Swaps in an antibody Fv against a Fulvivirga cyclophilin-like protein

The binder covered a mixed surface on a cyclophilin-like domain-containing protein from Fulvivirga: a helical proline and tryptophan, strands bearing aromatic and acidic side chains, and neighboring loops. All complexes were modeled and all binding outcomes predicted from them, with nothing measured.

Target sequence: MNTDMLTSQIKIIVGSQVFEATLYDNPTSLSLIEQMPFTVELEDYAGKEKIFHPIETLSKTGAPKGADPKVGDIMCYGPWGNIAIFYKNVGYASGLIPMGQMNDIDGFVKALASNSSATFKEDK

Starting Fv: VH: QVQLQESGPGLVAPSQSLSITCTVSGFSLSSAPINWVRQPPGKGLEWLGMILFGSITFYNSALKSRLSISKDNSKSQVFLKMNSLHTDDTARYYCARSGRSGIDYWGQGTTVTVSS VL: DIVLTQSPASLSASVGETVTITCRASGNIDDMLAWYQQKQGKSPQLLVYYADTLEDGVPSRFSGSGSGTQYSLKINSLQPDDFGSYYCQHSYTSEPTFGGGTKLEIK

Residues were numbered sequentially along each chain, not by an antibody scheme. At the start, heavy-chain Pro33, Leu52, Phe53, Phe58 and Arg100 gathered around target Trp80, and the arginine formed a salt bridge with target Glu49. Light-chain Asp31 paired with target Lys65, while light-chain Met32 and Tyr50 lay against the loop around target Ser94.

1. Light-chain S91G and Y92A left predicted affinity about the same. Before and after, position 91 only grazed target Tyr77 and Pro79, and position 92 grazed Pro79. Neither original side chain seemed to contribute much, and the starting design remained the running best.

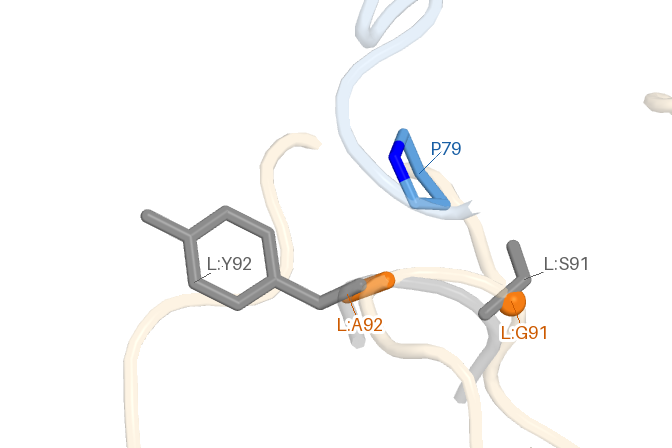
Light-chain S91G and Y92A near target Pro79, with old side chains in gray, new ones in orange and target residues in blue. In every panel, a dashed line is a polar contact in that particular model; the text counts only contacts that most of the models share.

2. Light-chain S91Y was neither favored nor disfavored by the calculation. Despite its size, tyrosine touched target Tyr77 and Pro79 as lightly as serine had. Heavy-chain Arg100 lost its backbone hydrogen bond to target Tyr77 at no apparent cost. The swap was not kept.

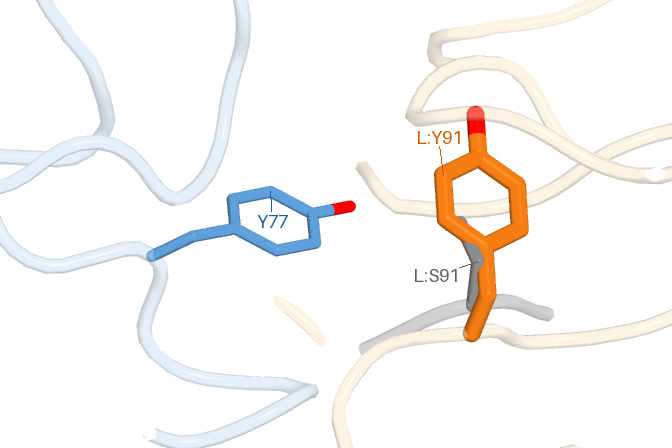
Light-chain S91Y beside target Tyr77.

3. Heavy-chain P33Y with light-chain D31L gave a large predicted loss. The proline had rested on target Trp80 and the aspartate had paired with target Lys65, but the mutant could not be placed reliably on the target. Crowding by the tyrosine and removal of the salt bridge were both plausible causes.

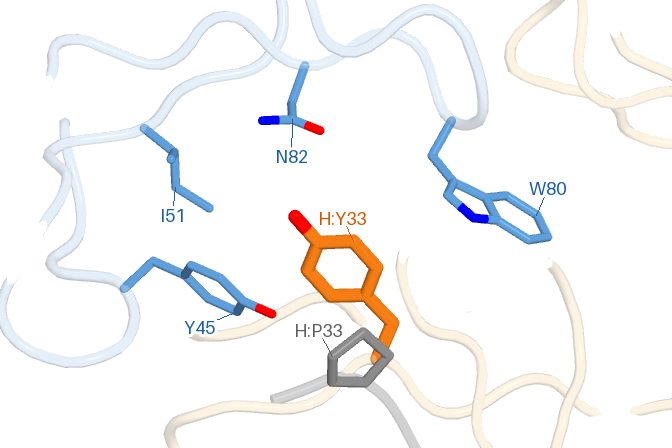
Heavy-chain P33Y with target Tyr45, Ile51, Trp80 and Asn82.

4. With heavy-chain I56V, predicted affinity increased. Valine lay against target His53 just as isoleucine had, so the contacts did not explain the gain. A branched side chain one carbon smaller may simply have fitted more easily. This mutant became the running best.

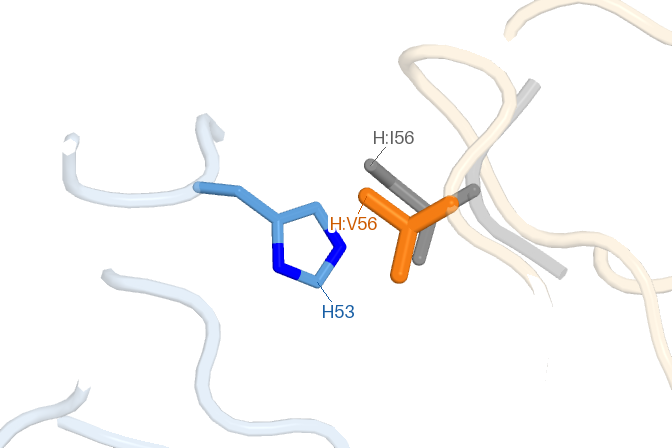
Heavy-chain I56V beside target His53.

5. Heavy-chain S31G and light-chain S94M were strongly disfavored by the calculation. Heavy-chain Ser31 had skimmed target Asp44 and Tyr45, and glycine added only faint contact with Glu43 and Ala46. Light-chain position 94 stayed at the edge of target Pro79. These contacts offered no clear cause, although glycine might have loosened its loop.

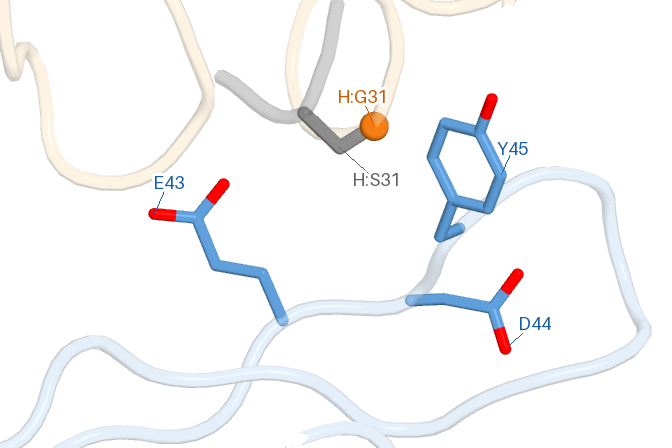
Heavy-chain S31G near target Glu43, Asp44 and Tyr45.

6. Light-chain Y50V and S94Y sharply decreased predicted affinity. Light-chain Tyr50 had covered target Ala93 and Ser94, whereas light-chain Ser94 had scarcely reached target Pro79. No dependable binding arrangement emerged for the mutant, leaving open whether the lost ring at one site or the added ring at the other was responsible.

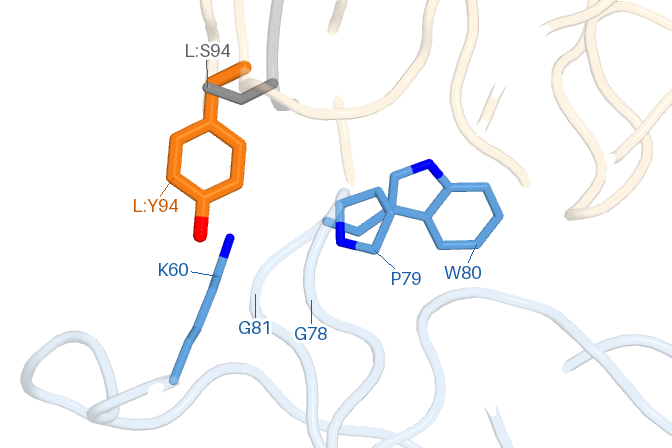
Light-chain S94Y with target Lys60, Pro79 and Trp80.

7. Heavy-chain R100Y with light-chain M32L produced a large predicted loss. Tyrosine kept contact with target Tyr77 and Trp80, but replaced the salt bridge to Glu49 with a hydrogen bond and lacked the backbone hydrogen bonds to Tyr45 and Tyr77. Methionine had spanned target Tyr77, Pro79, Ser94 and Gly95, while leucine reached only Ser94. Either swap could have been costly.

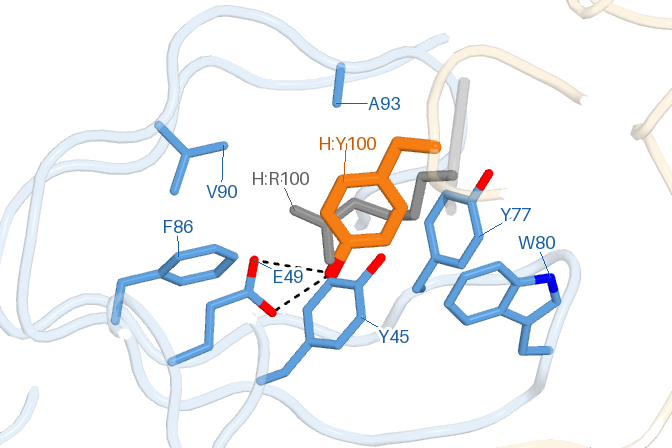
Heavy-chain R100Y among target Tyr45, Glu49, Tyr77 and Trp80.

8. Heavy-chain P33F and light-chain T93F were heavily disfavored by the calculation. Proline had sat against target Trp80 and threonine had brushed target Pro79; the new contacts were too uncertain to read. As in mutant 3, an aromatic ring at heavy-chain 33 accompanied an unreliable complex. This suggested limited room there, though both mutants carried a second swap.

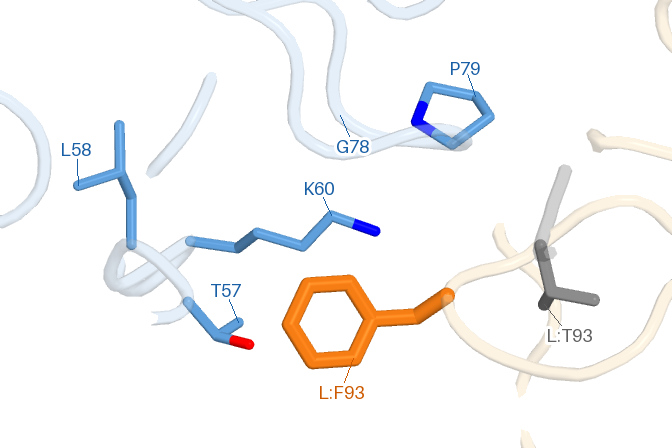
Light-chain T93F with target Thr57, Leu58, Lys60 and Pro79.

9. Heavy-chain P33V and G99S brought a predicted gain. Valine preserved the contact with target Trp80, and serine, like glycine, only grazed target Tyr45 and Trp80. Heavy-chain Leu52 gained contact with target His53, while heavy-chain Phe58 came away from Trp80. A compact nonpolar residue appeared compatible with the tryptophan, but neither swap could be credited alone. Both joined I56V in the running best.

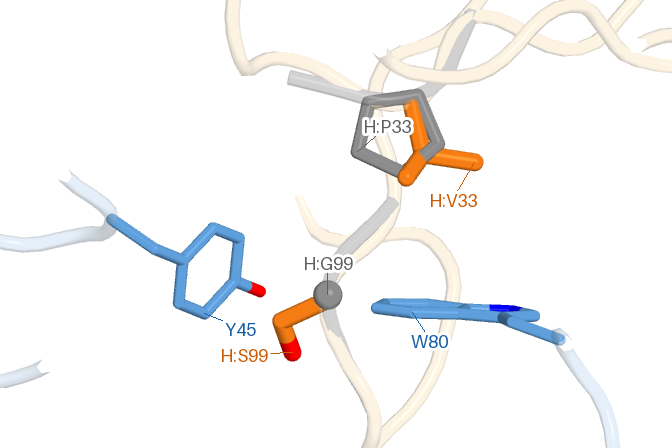
Heavy-chain P33V and G99S beside target Tyr45 and Trp80.

10. When heavy-chain R100Y was tried alone, predicted affinity decreased steeply. Tyrosine lay against target Tyr45, Glu49, Tyr77, Trp80 and Ala93, a broader footprint than arginine's, yet offered Glu49 a hydrogen bond in place of a salt bridge. The swap was thus sufficient for a large loss, probably because a neutral ring could not balance the carboxylate's charge.

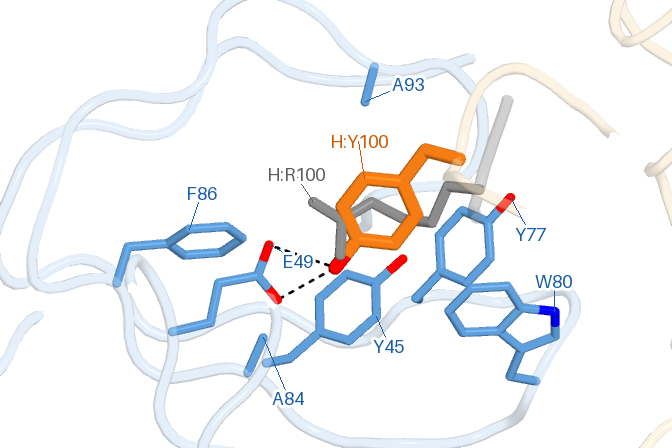
Heavy-chain R100Y with target Tyr45, Glu49, Tyr77, Trp80 and Ala93.

11. Light-chain Y50M and Y92M made no appreciable difference to predicted affinity and were not kept. Contact at light-chain 50 shifted from target Ala93 and Ser94 to target Tyr92 and Ala93, while light-chain 92 remained marginal to target Pro79. Light-chain Asp30 gained a backbone hydrogen bond to target Ser94, and heavy-chain Arg100 lost its own to target Tyr77. Methionine seemed able to cover this loop in place of a ring.

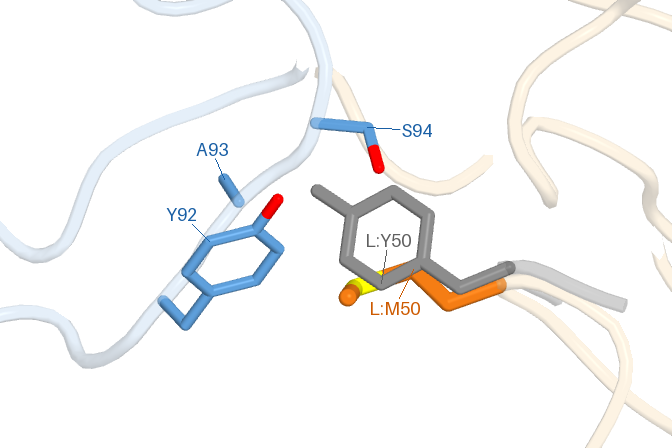
Light-chain Y50M beside target Tyr92, Ala93 and Ser94.

12. Heavy-chain S30Y and F53R led to a large predicted loss. Phenylalanine had contacted target Ile51, His53, Trp80 and Asn82; arginine left them for a salt bridge with Glu43. Tyrosine gave up serine's hydrogen bond to target Glu43 and hardly reached Asp44. Heavy-chain Ser31, Leu52 and Arg100 also lost contacts, although light-chain Ser94 gained a backbone hydrogen bond with target Pro79. The new polar interactions apparently did not repay the wider disruption.

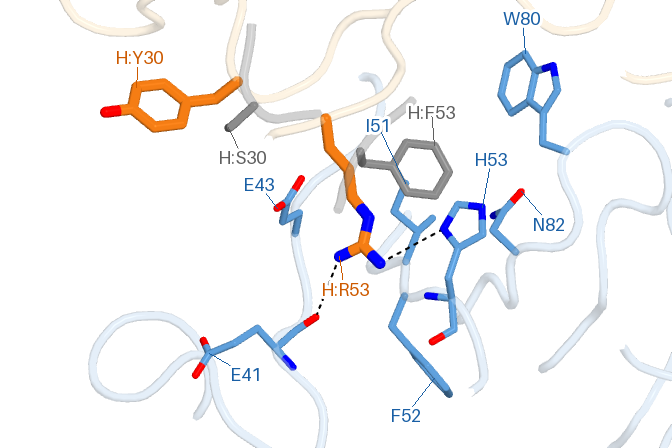
Heavy-chain F53R and S30Y with target Glu43, Ile51, His53, Trp80 and Asn82.

13. Heavy-chain V56I and light-chain M32L decreased predicted affinity. Isoleucine still met target His53, and leucine again kept target Ser94 while losing Tyr77, Pro79 and Gly95. Methionine's longer, unbranched chain probably suited that patch better. However, this mutant also undid the favored swap of mutant 4, so the cost of leucine itself remained uncertain.

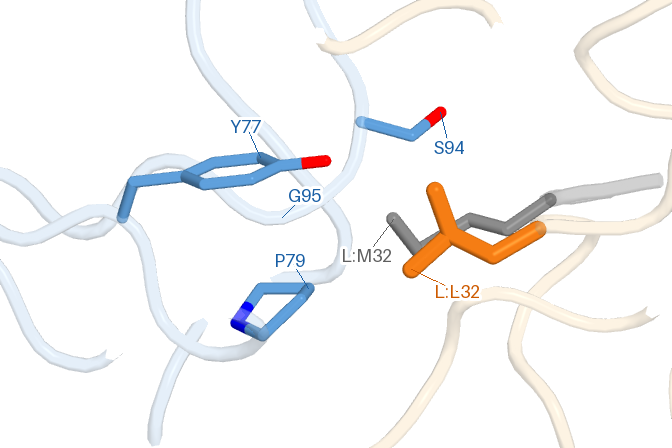
Light-chain M32L with target Tyr77, Pro79, Ser94 and Gly95.

14. Heavy-chain S98K with light-chain S91R was strongly disfavored by the calculation. The heavy-chain serine had lightly touched target Tyr45, and the light-chain serine target Tyr77 and Pro79. The Fv now sat differently, with the lysine paired to target Glu34 and the arginine to target Glu122. Long, charged side chains may have been hard to accommodate in the original interface.

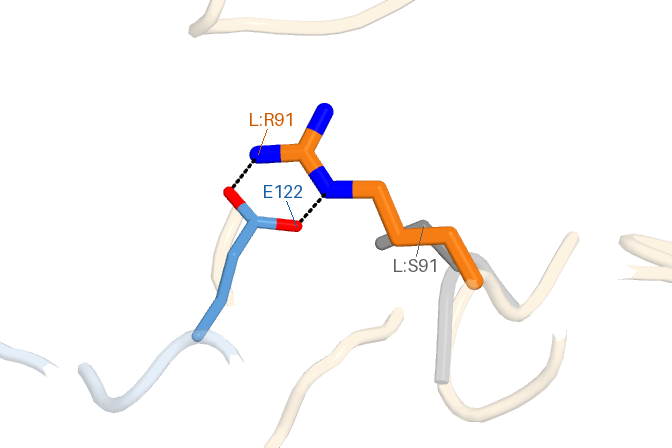
Light-chain S91R near target Glu122, with the old binder laid onto the new pose.

15. After heavy-chain R100W and light-chain D30S, predicted affinity decreased greatly. Tryptophan kept the backbone hydrogen bond to target Tyr77 and extended to Phe86, Ala93 and Leu96, but could not form the Glu49 salt bridge. Serine retained only faint contact with target Lys65, against which aspartate had rested. Although the swaps were not separated, the result agreed with mutant 10, where aromatic surface seemed a poor substitute for charge.

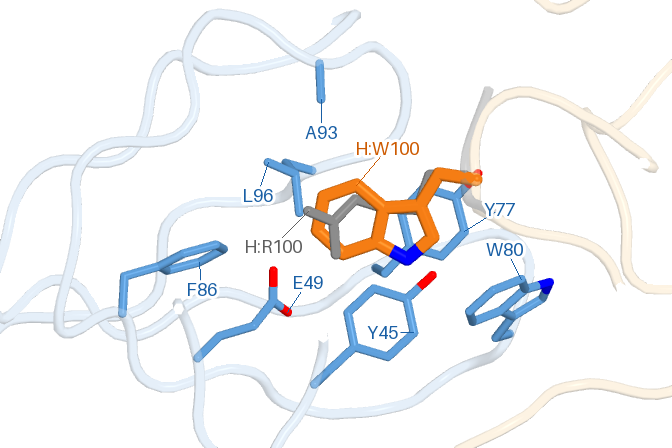
Heavy-chain R100W among target Glu49, Tyr77, Trp80, Phe86, Ala93 and Leu96.

16. Light-chain Y92H was essentially neutral in the calculation and was not kept. Histidine, like tyrosine, only brushed target Pro79, and heavy-chain Phe58 regained contact with target Trp80. Together with the earlier alanine and methionine, this pointed to a tolerant position at the rim.

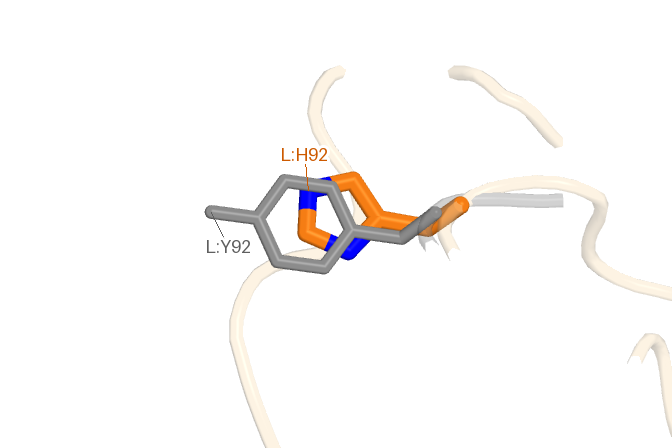
Light-chain Y92H, with no target residue close enough to be drawn.

17. Heavy-chain F53P and light-chain S91Y were favored by the calculation, and both entered the running best. Proline kept target Ile51 and added Glu43, giving up His53, Trp80 and Asn82. Light-chain 91 still only grazed target Tyr77 and Pro79. Heavy-chain Ser31 gained a hydrogen bond to target Asp44, contact with Tyr45 and a backbone-to-backbone hydrogen bond with Ala46. Meanwhile, heavy-chain Leu52 left target His53, and heavy-chain Arg100 lost its backbone bond to target Tyr77. Because S91Y had been neutral in the starting design, proline was the likelier contributor, perhaps by letting the neighboring loop settle closer.

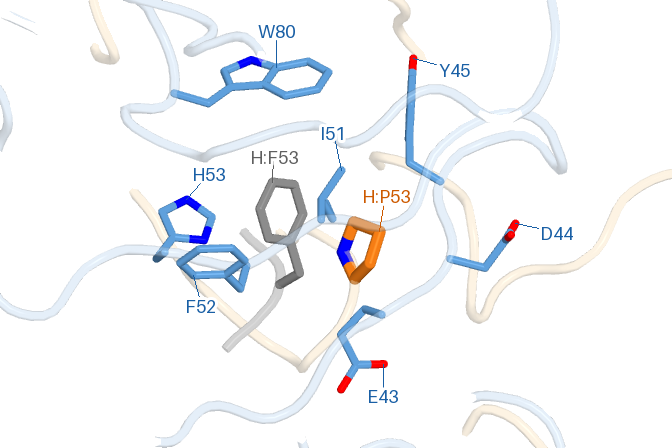
Heavy-chain F53P with target Glu43, Asp44, Tyr45, Ile51, His53 and Trp80.

Mutant 17 was the best design overall, with a large predicted gain over the start. It carried heavy-chain P33V, F53P, I56V and G99S and light-chain S91Y, and its interface was modeled with confidence.

Final Fv: VH: QVQLQESGPGLVAPSQSLSITCTVSGFSLSSAVINWVRQPPGKGLEWLGMILPGSVTFYNSALKSRLSISKDNSKSQVFLKMNSLHTDDTARYYCARSSRSGIDYWGQGTTVTVSS VL: DIVLTQSPASLSASVGETVTITCRASGNIDDMLAWYQQKQGKSPQLLVYYADTLEDGVPSRFSGSGSGTQYSLKINSLQPDDFGSYYCQHYYTSEPTFGGGTKLEIK

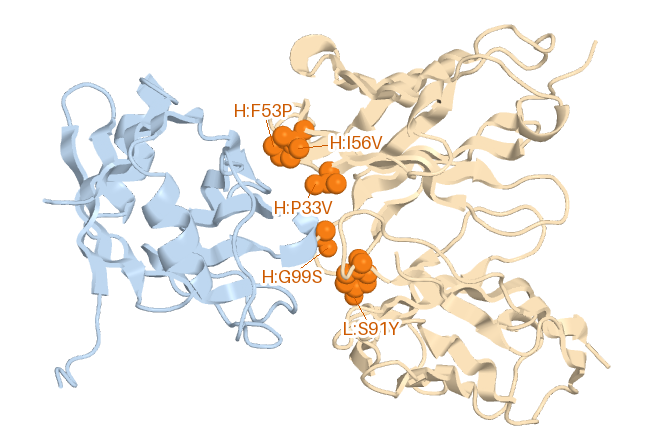
The final complex, with the target in pale blue, the binder in pale orange and side chains that differ from the start as orange spheres.

For this target, the predictions most clearly favored arginine at heavy-chain 100, paired with target Glu49; its backbone bond to Tyr77 appeared dispensable. They favored nonpolar cover for target Trp80 from heavy-chain Val33, Leu52 and Phe58, with valine at heavy-chain 56 against target His53. The best design also set heavy-chain Pro53 against target Glu43 and Ile51 and used a small polar residue, heavy-chain Ser31, to hydrogen-bond with target Asp44 and Ala46. It retained flexible light-chain Met32 across target Tyr77, Pro79, Ser94 and Gly95, acidic light-chain Asp31 at target Lys65, and a sizeable side chain at light-chain 50 over target Ala93.

The predictions argued against aromatic replacements at heavy-chain 100. Less certainly, since the swaps came in pairs, they also disfavored aromatic rings at heavy-chain 33, glycine at heavy-chain 31, leucine at light-chain 32, bulk at light-chain 94, and new positive charges at heavy-chain 53 and 98 or light-chain 91. Broader contact or an extra salt bridge did not ensure a predicted gain, and the favored heavy-chain swaps all introduced compact side chains.